Substitutions in a minibinder against a Bacillales thioesterase family protein

The target was a thioesterase family protein from Bacillales.

Target sequence: MPEVFATGYLVGLLEWACIQAINPHLDFPRELTLGTHINVSHEAATSPGLEVIVRVKLTKVDGRRLEFEVEANDGIEIISRGTHERFVVDAKRFSEKATSKVNG

Starting binder sequence: GRRRRVLIAALIFDNFSDLPDDYSLVALMYSEEDENGLPTVEMRAKLVPNPNIASLTMRNGRAYLRERGEEPREISVDEAERIAEELLDQ

Predicted structure:
Amino acid sequence: MPEVFATGYLVGLLEWACIQAINPHLDFPRELTLGTHINVSHEAATSPGLEVIVRVKLTKVDGRRLEFEVEANDGIEIISRGTHERFVVDAKRFSEKATSKVNG
Amino acid sequence: GRRRRVLIAALIFDNFSDLPDDYSLVALMYSEEDENGLPTVEMRAKLVPNPNIASLTMRNGRAYLRERGEEPREISVDEAERIAEELLDQ
């Protein structure tokens, strides 16, 4: 086990929680969201053996743009907090564009 | 919580290339609404040793368990939640 919880894992958990918060409010899976910005601190180290508690909330809806407040703690102290932005897209259009890049 | 909390994910993954064999990422996610009706999510997550379970996933409100060496089988959402909780609490 790594001695500290990696920032990449933490960002992944924060993003994943935001995705799960919004998906029931979309025409999912026809609509989905793409992460467009993340602005978070990694304020404390934590052991990989500790449970991490992530909390996210949708705070702003501006057309297709969504803003979340995010935080994480390890049961001892706050280890991360900040904001995350996602953008609502049509899954078919996005998939067709991505496939075009691979095949072309 | 104050408003009805809804389980939205119970997940176990057993194969990360950077981790020792037999470690899994375990996560439970619950959703609720804040005072303005906007969604919030709380997630419990931990890396745990789990020699018997290869994966636990939820999709479209159904849960699927795969034990090592077995095919996936459907289980109840309540059972999925209990499995994940036991792993998080150890």
């Amino acid at each position: 086990m790594p001695e500290v919880f990696a920032t990449g894992y933490l960002v992944g958990l924060l993003e994943w929680a935001c995705i799960q918060a919004i998906n029931p409010h979309l025409d999912f899976p026809r609509e989905l969201t793409l992460g467009t910005h993340i602005n978070v601190s990694h304020e404390a180290a934590t052991s990989p053996g500790l449970e991490v508690i992530v909390r996210v909330k949708l705070t702003k809806v501006d057309g297709r743009r969504l803003e979340f407040e995010v935080e994480a703690n390890d049961g001892i102290e706050i280890i991360s907090r900040g904001t995350h932005e996602r953008f609502v897209v049509d899954a078919k259009r996005f998939s067709e564009k991505a496939t075009s890049k691979v095949n072309g | 919580g104050r408003r009805r909390r809804v389980l939205i994910a119970a997940l176990i993954f057993d194969n990360f290339s950077d981790l020792p064999d037999d470690y899994s990422l375990v996560a439970l996610m619950y959703s609720e609404e804040d005072e303005n009706g906007l969604p919030t999510v709380e997630m419990r997550a931990k890396l745990v040793p789990n020699p018997n379970i290869a994966s636990l996933t939820m999709r479209n409100g159904r849960a699927y368990l795969r034990e090592r060496g077995e095919e996936p089988r459907e289980i109840s959402v309540d059972e999925a939640e209990r499995i994940a909780e036991e792993l998080l609490d150890q």

All structures and binding effects described here were predicted computationally, and none is an experimental finding.

Round 1 compared I to S at position 8 and A to P at position 45 with the reference (the best design so far, initially the starting binder), and the prediction strongly favored the reference. Binder I8 had rested against target Q20, while binder A45 had touched target L13 and formed a backbone hydrogen bond with V52. The variant could not be placed reliably on the target. Proline lacks an amide hydrogen and may have disrupted strand pairing, although its effect was not isolated.

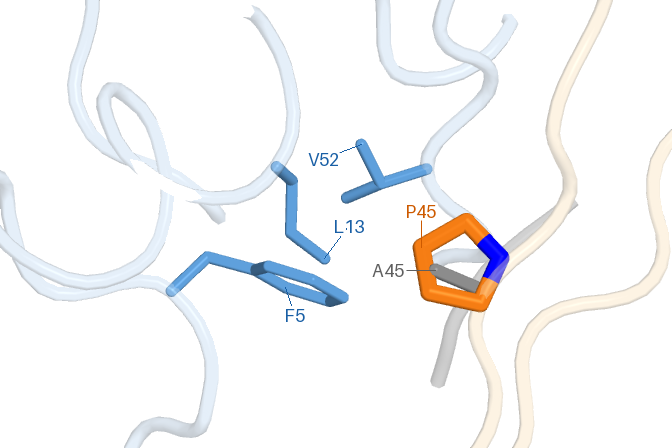
A to P at position 45 beside target F5, L13 and V52, with the old side chain gray, the new one orange and target residues blue. Each close-up shows one of several predicted models, with close polar atoms joined by dashes; only those that persist from model to model count as bonds in the text.

In round 2, V to M at position 41 and M to Y at position 43 severely impaired predicted binding. The original residues had paired with the backbone of target V56 and V54, with binder V41 against target A21 and binder M43 against target L13, W16 and V54. No dependable bound structure emerged, possibly because the larger side chains crowded this hydrophobic surface.

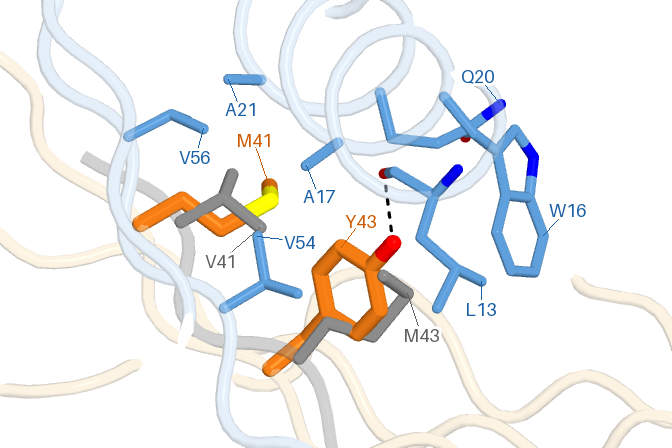
V to M at position 41 and M to Y at position 43, with target L13, W16, A21, V54 and V56.

The round 3 variant, V to A at position 41 and A to D at position 45, was predicted to be on par with the reference. The shorter binder A41 lost target A21, while binder D45 lay against target L13 and V52. Both positions kept their backbone hydrogen bonds, which may explain the tolerance.

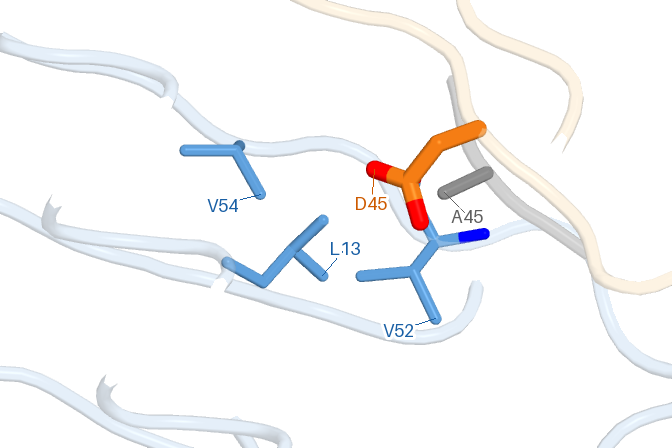
A to D at position 45, with target L13, V52 and V54.

Relative to the reference, M to W at position 29 with P to V at position 39 was expected to bind worse in round 4. Binder W29 kept target W16 and Q20 and added A17. Binder V39 gave up proline's contacts with target A21, H25 and L58, including the backbone hydrogen bond. Binder I8, M43 and A45 also lost contacts, suggesting a disturbance beyond the substituted sites.

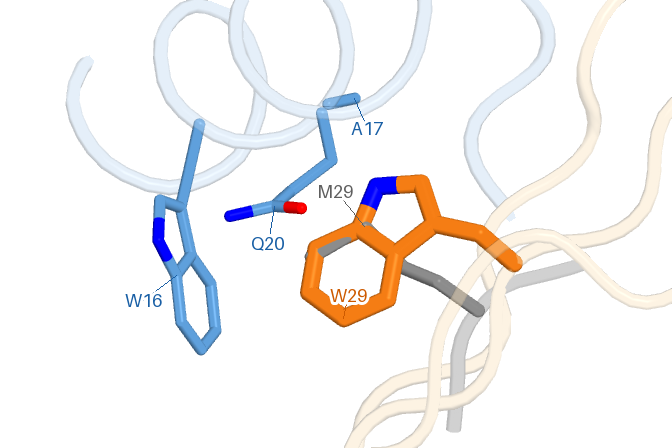
M to W at position 29, with target W16, A17 and Q20.

When round 5 introduced K to I at position 46 and L to K at position 47, modelled binding declined sharply. Binder K46 had lain against target L50 and E51, and binder L47 had grazed target P48. The variant had no reliable placement, leaving the cause unresolved.

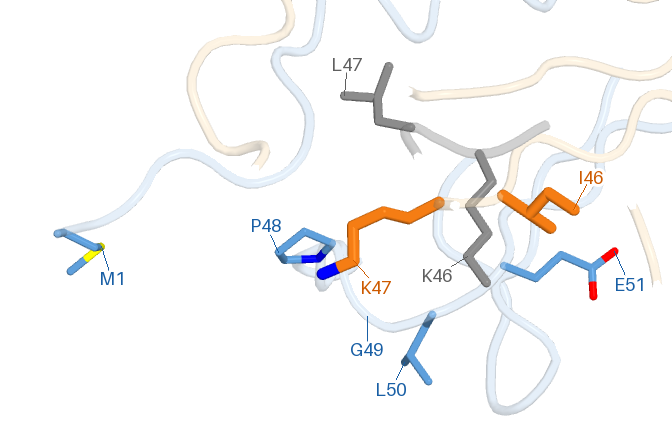
K to I at position 46 and L to K at position 47, with target P48, L50 and E51.

Round 6 set L to V at position 47 and L to E at position 88 against the reference, which held a large predicted advantage. Position 47 traded a marginal contact with target P48 for one with V4, and position 88 no longer brushed target E51. Binder I8 and A45 lost packing, and binder R44 approached the similarly charged target R55. These scattered changes did not clearly explain so large a decline.

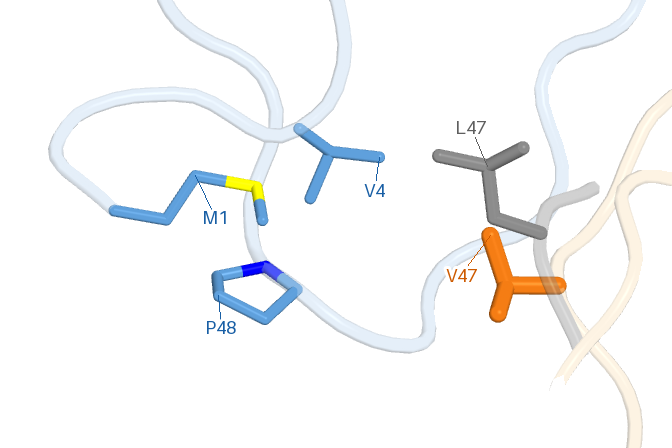
L to V at position 47, with target M1, V4 and P48.

In round 7, E to R at position 42 and R to Q at position 44 greatly weakened predicted binding. Binder E42 and R44 had formed salt bridges with target R55 and E51, respectively. Packing persisted, but binder R42 now put a positive charge beside target R55, and binder Q44 offered target E51 a neutral hydrogen bond. Lost charge complementarity was the likely cause.

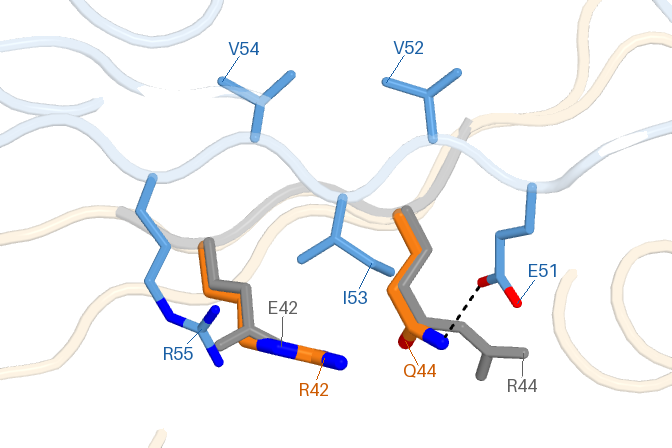
E to R at position 42 and R to Q at position 44, with target E51, I53 and R55.

The round 8 variant, V to M at position 41 and R to H at position 44, was computed to bind more loosely than the reference. Binder M41 gained target Q20 as binder I8 lost it, and binder H44 replaced the salt bridge to target E51 with a hydrogen bond. This again suggested that the charge pair mattered, although methionine may have contributed.

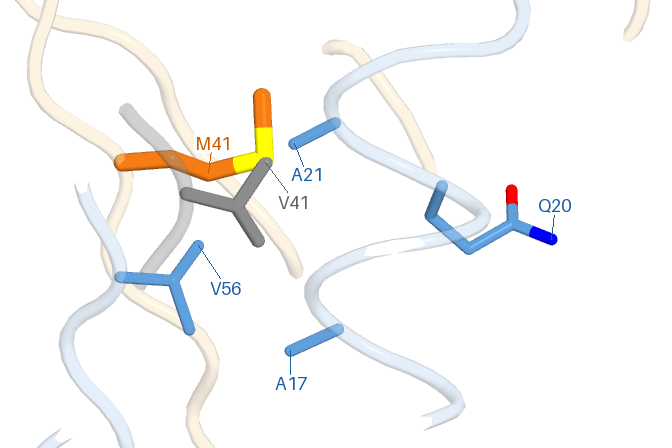
V to M at position 41, with target A17, Q20, A21 and V56.

Relative to the reference, F to Y at position 16 with M to I at position 43 was predicted to bind about equally in round 9. Binder Y16 met target Y9 more fully, and binder I43 kept methionine's contacts while adding target A17, although binder A45 lost target L13. Another aliphatic side chain thus appeared to fit at position 43.

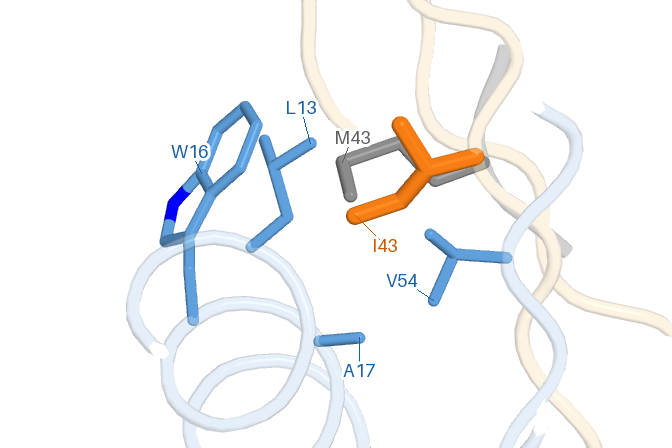
M to I at position 43, with target L13, W16, A17 and V54.

When round 10 introduced E to W at position 42 and M to Y at position 43, predicted binding fell steeply. No credible complex was obtained. Tryptophan could not retain the salt bridge to target R55, and tyrosine may have fitted poorly among target L13, W16 and V54. The result echoed round 2, but neither round tested tyrosine alone.

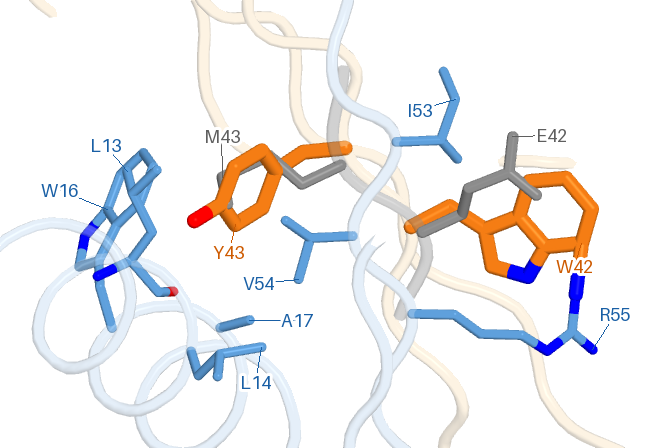
E to W at position 42 and M to Y at position 43, with target L13, W16, I53, V54 and R55.

Round 11 compared A to V at position 10 and L to M at position 56 with the reference, and the predicted advantage went to the variant. Neither position held a steady target contact before or after, although binder M29 gained target A17. The substitutions may have adjusted the binder's own sheet, but the contacts did not establish this. Both were carried forward in the new reference.

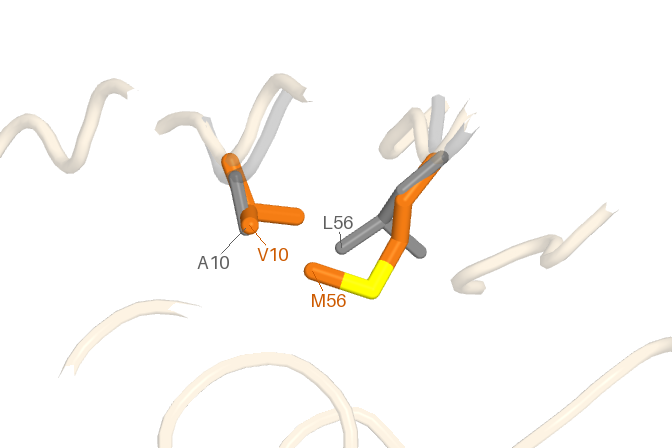
A to V at position 10 and L to M at position 56, with no target residue near enough to draw.

In round 12, S to V at position 17 and T to I at position 40 improved predicted binding. Binder V17 lightly touched target G8, Y9 and G12, where serine had made no steady contact, and position 40 stayed against target K57. Binder F16 now settled onto target G12, L13 and W16, suggesting that its loop covered the target helix better. Both substitutions joined the reference.

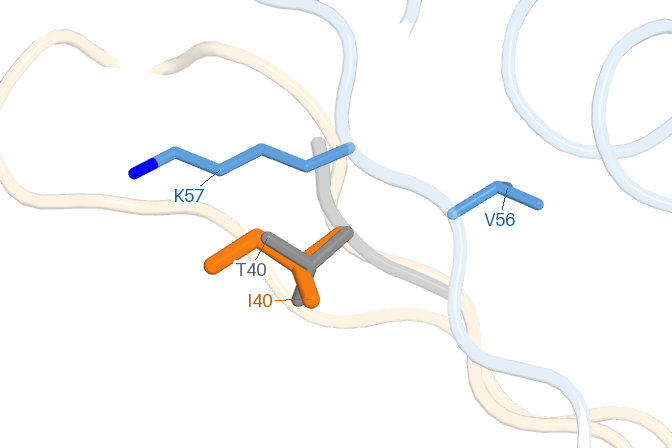
T to I at position 40, with target V56 and K57.

The round 13 variant, D to G at position 18 and L to N at position 25, was predicted to bind less tightly than this reference. Position 18 lost its packing against target G8 and Y9, and position 25 exchanged nonpolar contacts with target Y9 and L13 for a hydrogen bond to Y9. Binder F16 also lost target L13 and W16. A new salt bridge between binder D34 and target K57 apparently did not compensate.

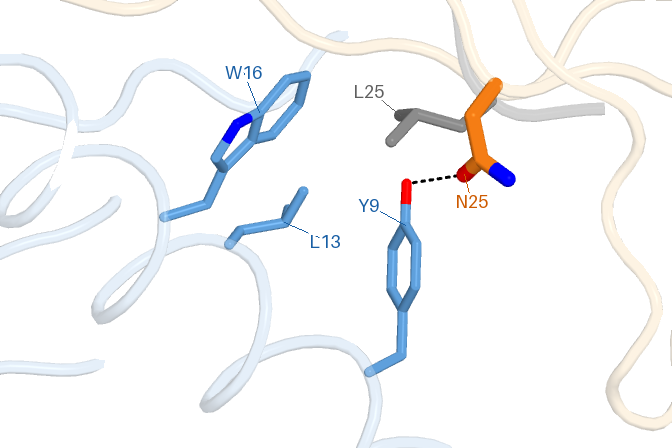
L to N at position 25, with target Y9, L13 and W16.

Relative to the reference, V to R at position 6 with I to V at position 8 was expected to bind similarly in round 14. Position 6 still made no steady target contact, and the shorter binder V8 only grazed target Q20, suggesting that close packing there was dispensable. The reference was retained.

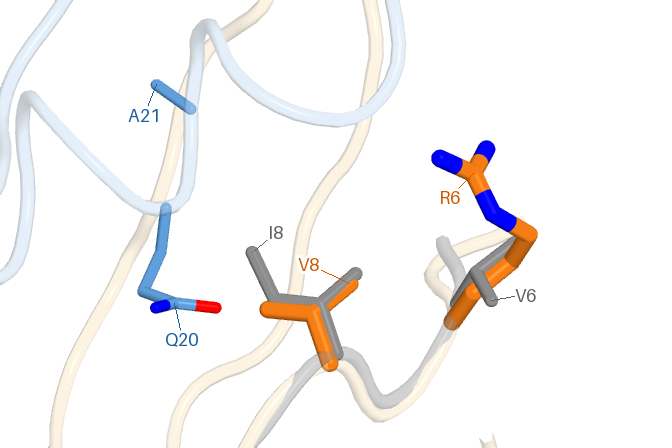
V to R at position 6 and I to V at position 8, with target Q20 and A21.

When round 15 introduced V to R at position 6 and L to N at position 25, modelled binding declined. Binder R6 stayed out of contact, while binder N25 touched and hydrogen-bonded to target Y9 but lost L13. Binder F16 again lost target L13 and W16. Together with rounds 13 and 14, this suggested that polar asparagine disrupted a hydrophobic cluster.

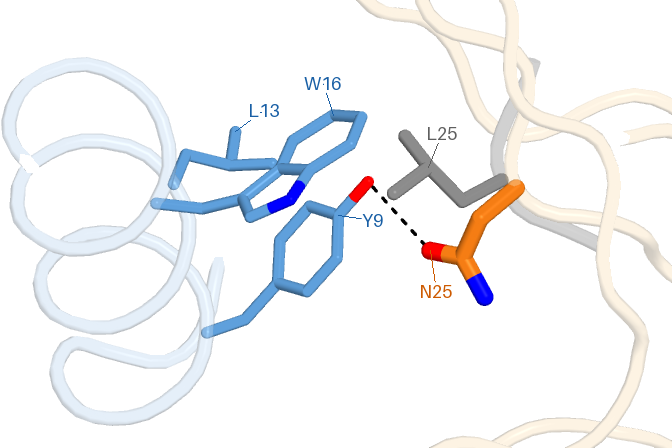
L to N at position 25, beside target Y9, L13 and W16.

Round 16 set L to A at position 38 and P to E at position 39 against the reference, and the prediction was a tie. Packing against target A21, H25 and L58 disappeared, as did the backbone hydrogen bond to L58. A hydrogen bond from binder E39 to target H25 and a salt bridge from binder D34 to target K57 may have offset these losses. Neither substitution was kept.

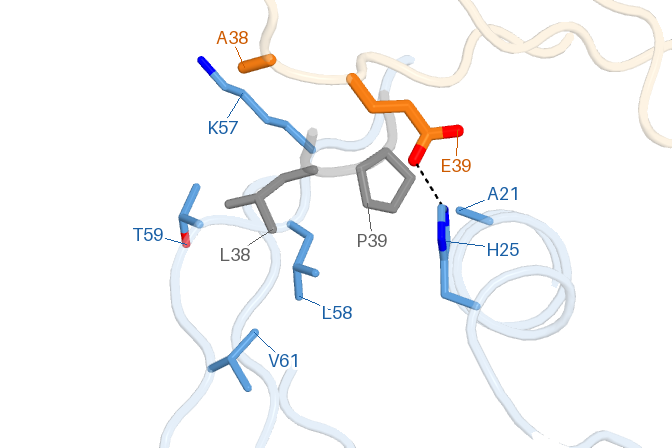
L to A at position 38 and P to E at position 39, with target A21, H25, K57 and L58.

The best design overall came from round 12 and combined A to V at position 10, S to V at position 17, T to I at position 40 and L to M at position 56. It was predicted to bind better than the starting binder, with a confidently modelled interface.

Final binder sequence: GRRRRVLIAVLIFDNFVDLPDDYSLVALMYSEEDENGLPIVEMRAKLVPNPNIASMTMRNGRAYLRERGEEPREISVDEAERIAEELLDQ

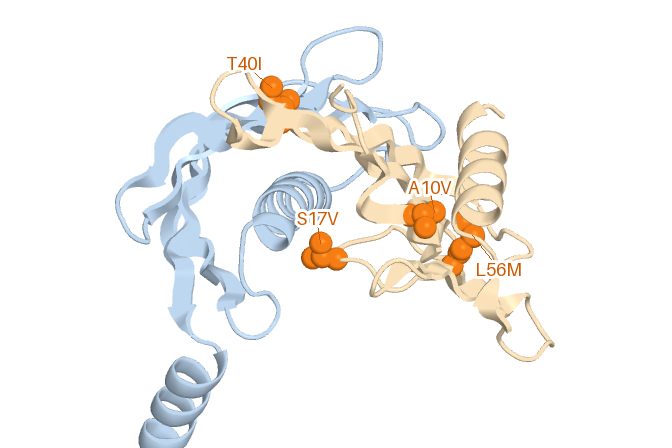
The final complex, with the target pale blue, the binder pale orange and side chains that differ from the start as orange spheres.

Overall, the predictions favored a binder strand whose positions 39, 41, 43 and 45 paired with the backbone of target L58, V56, V54 and V52, although the pairing at position 39 appeared replaceable. They favored an aliphatic residue at binder position 43, a negative charge at 42 facing target R55, and a positive charge at 44 facing target E51. An aromatic residue at binder position 16 and leucine at 25 suited the target helix bearing Y9, L13 and W16, and binder M29 and L47 were best retained. Because substitutions were tested in pairs, the choices to avoid remained inferences: proline at 45, tyrosine at 43, methionine at 41, asparagine at 25, and removal of the charge pairs at 42 and 44.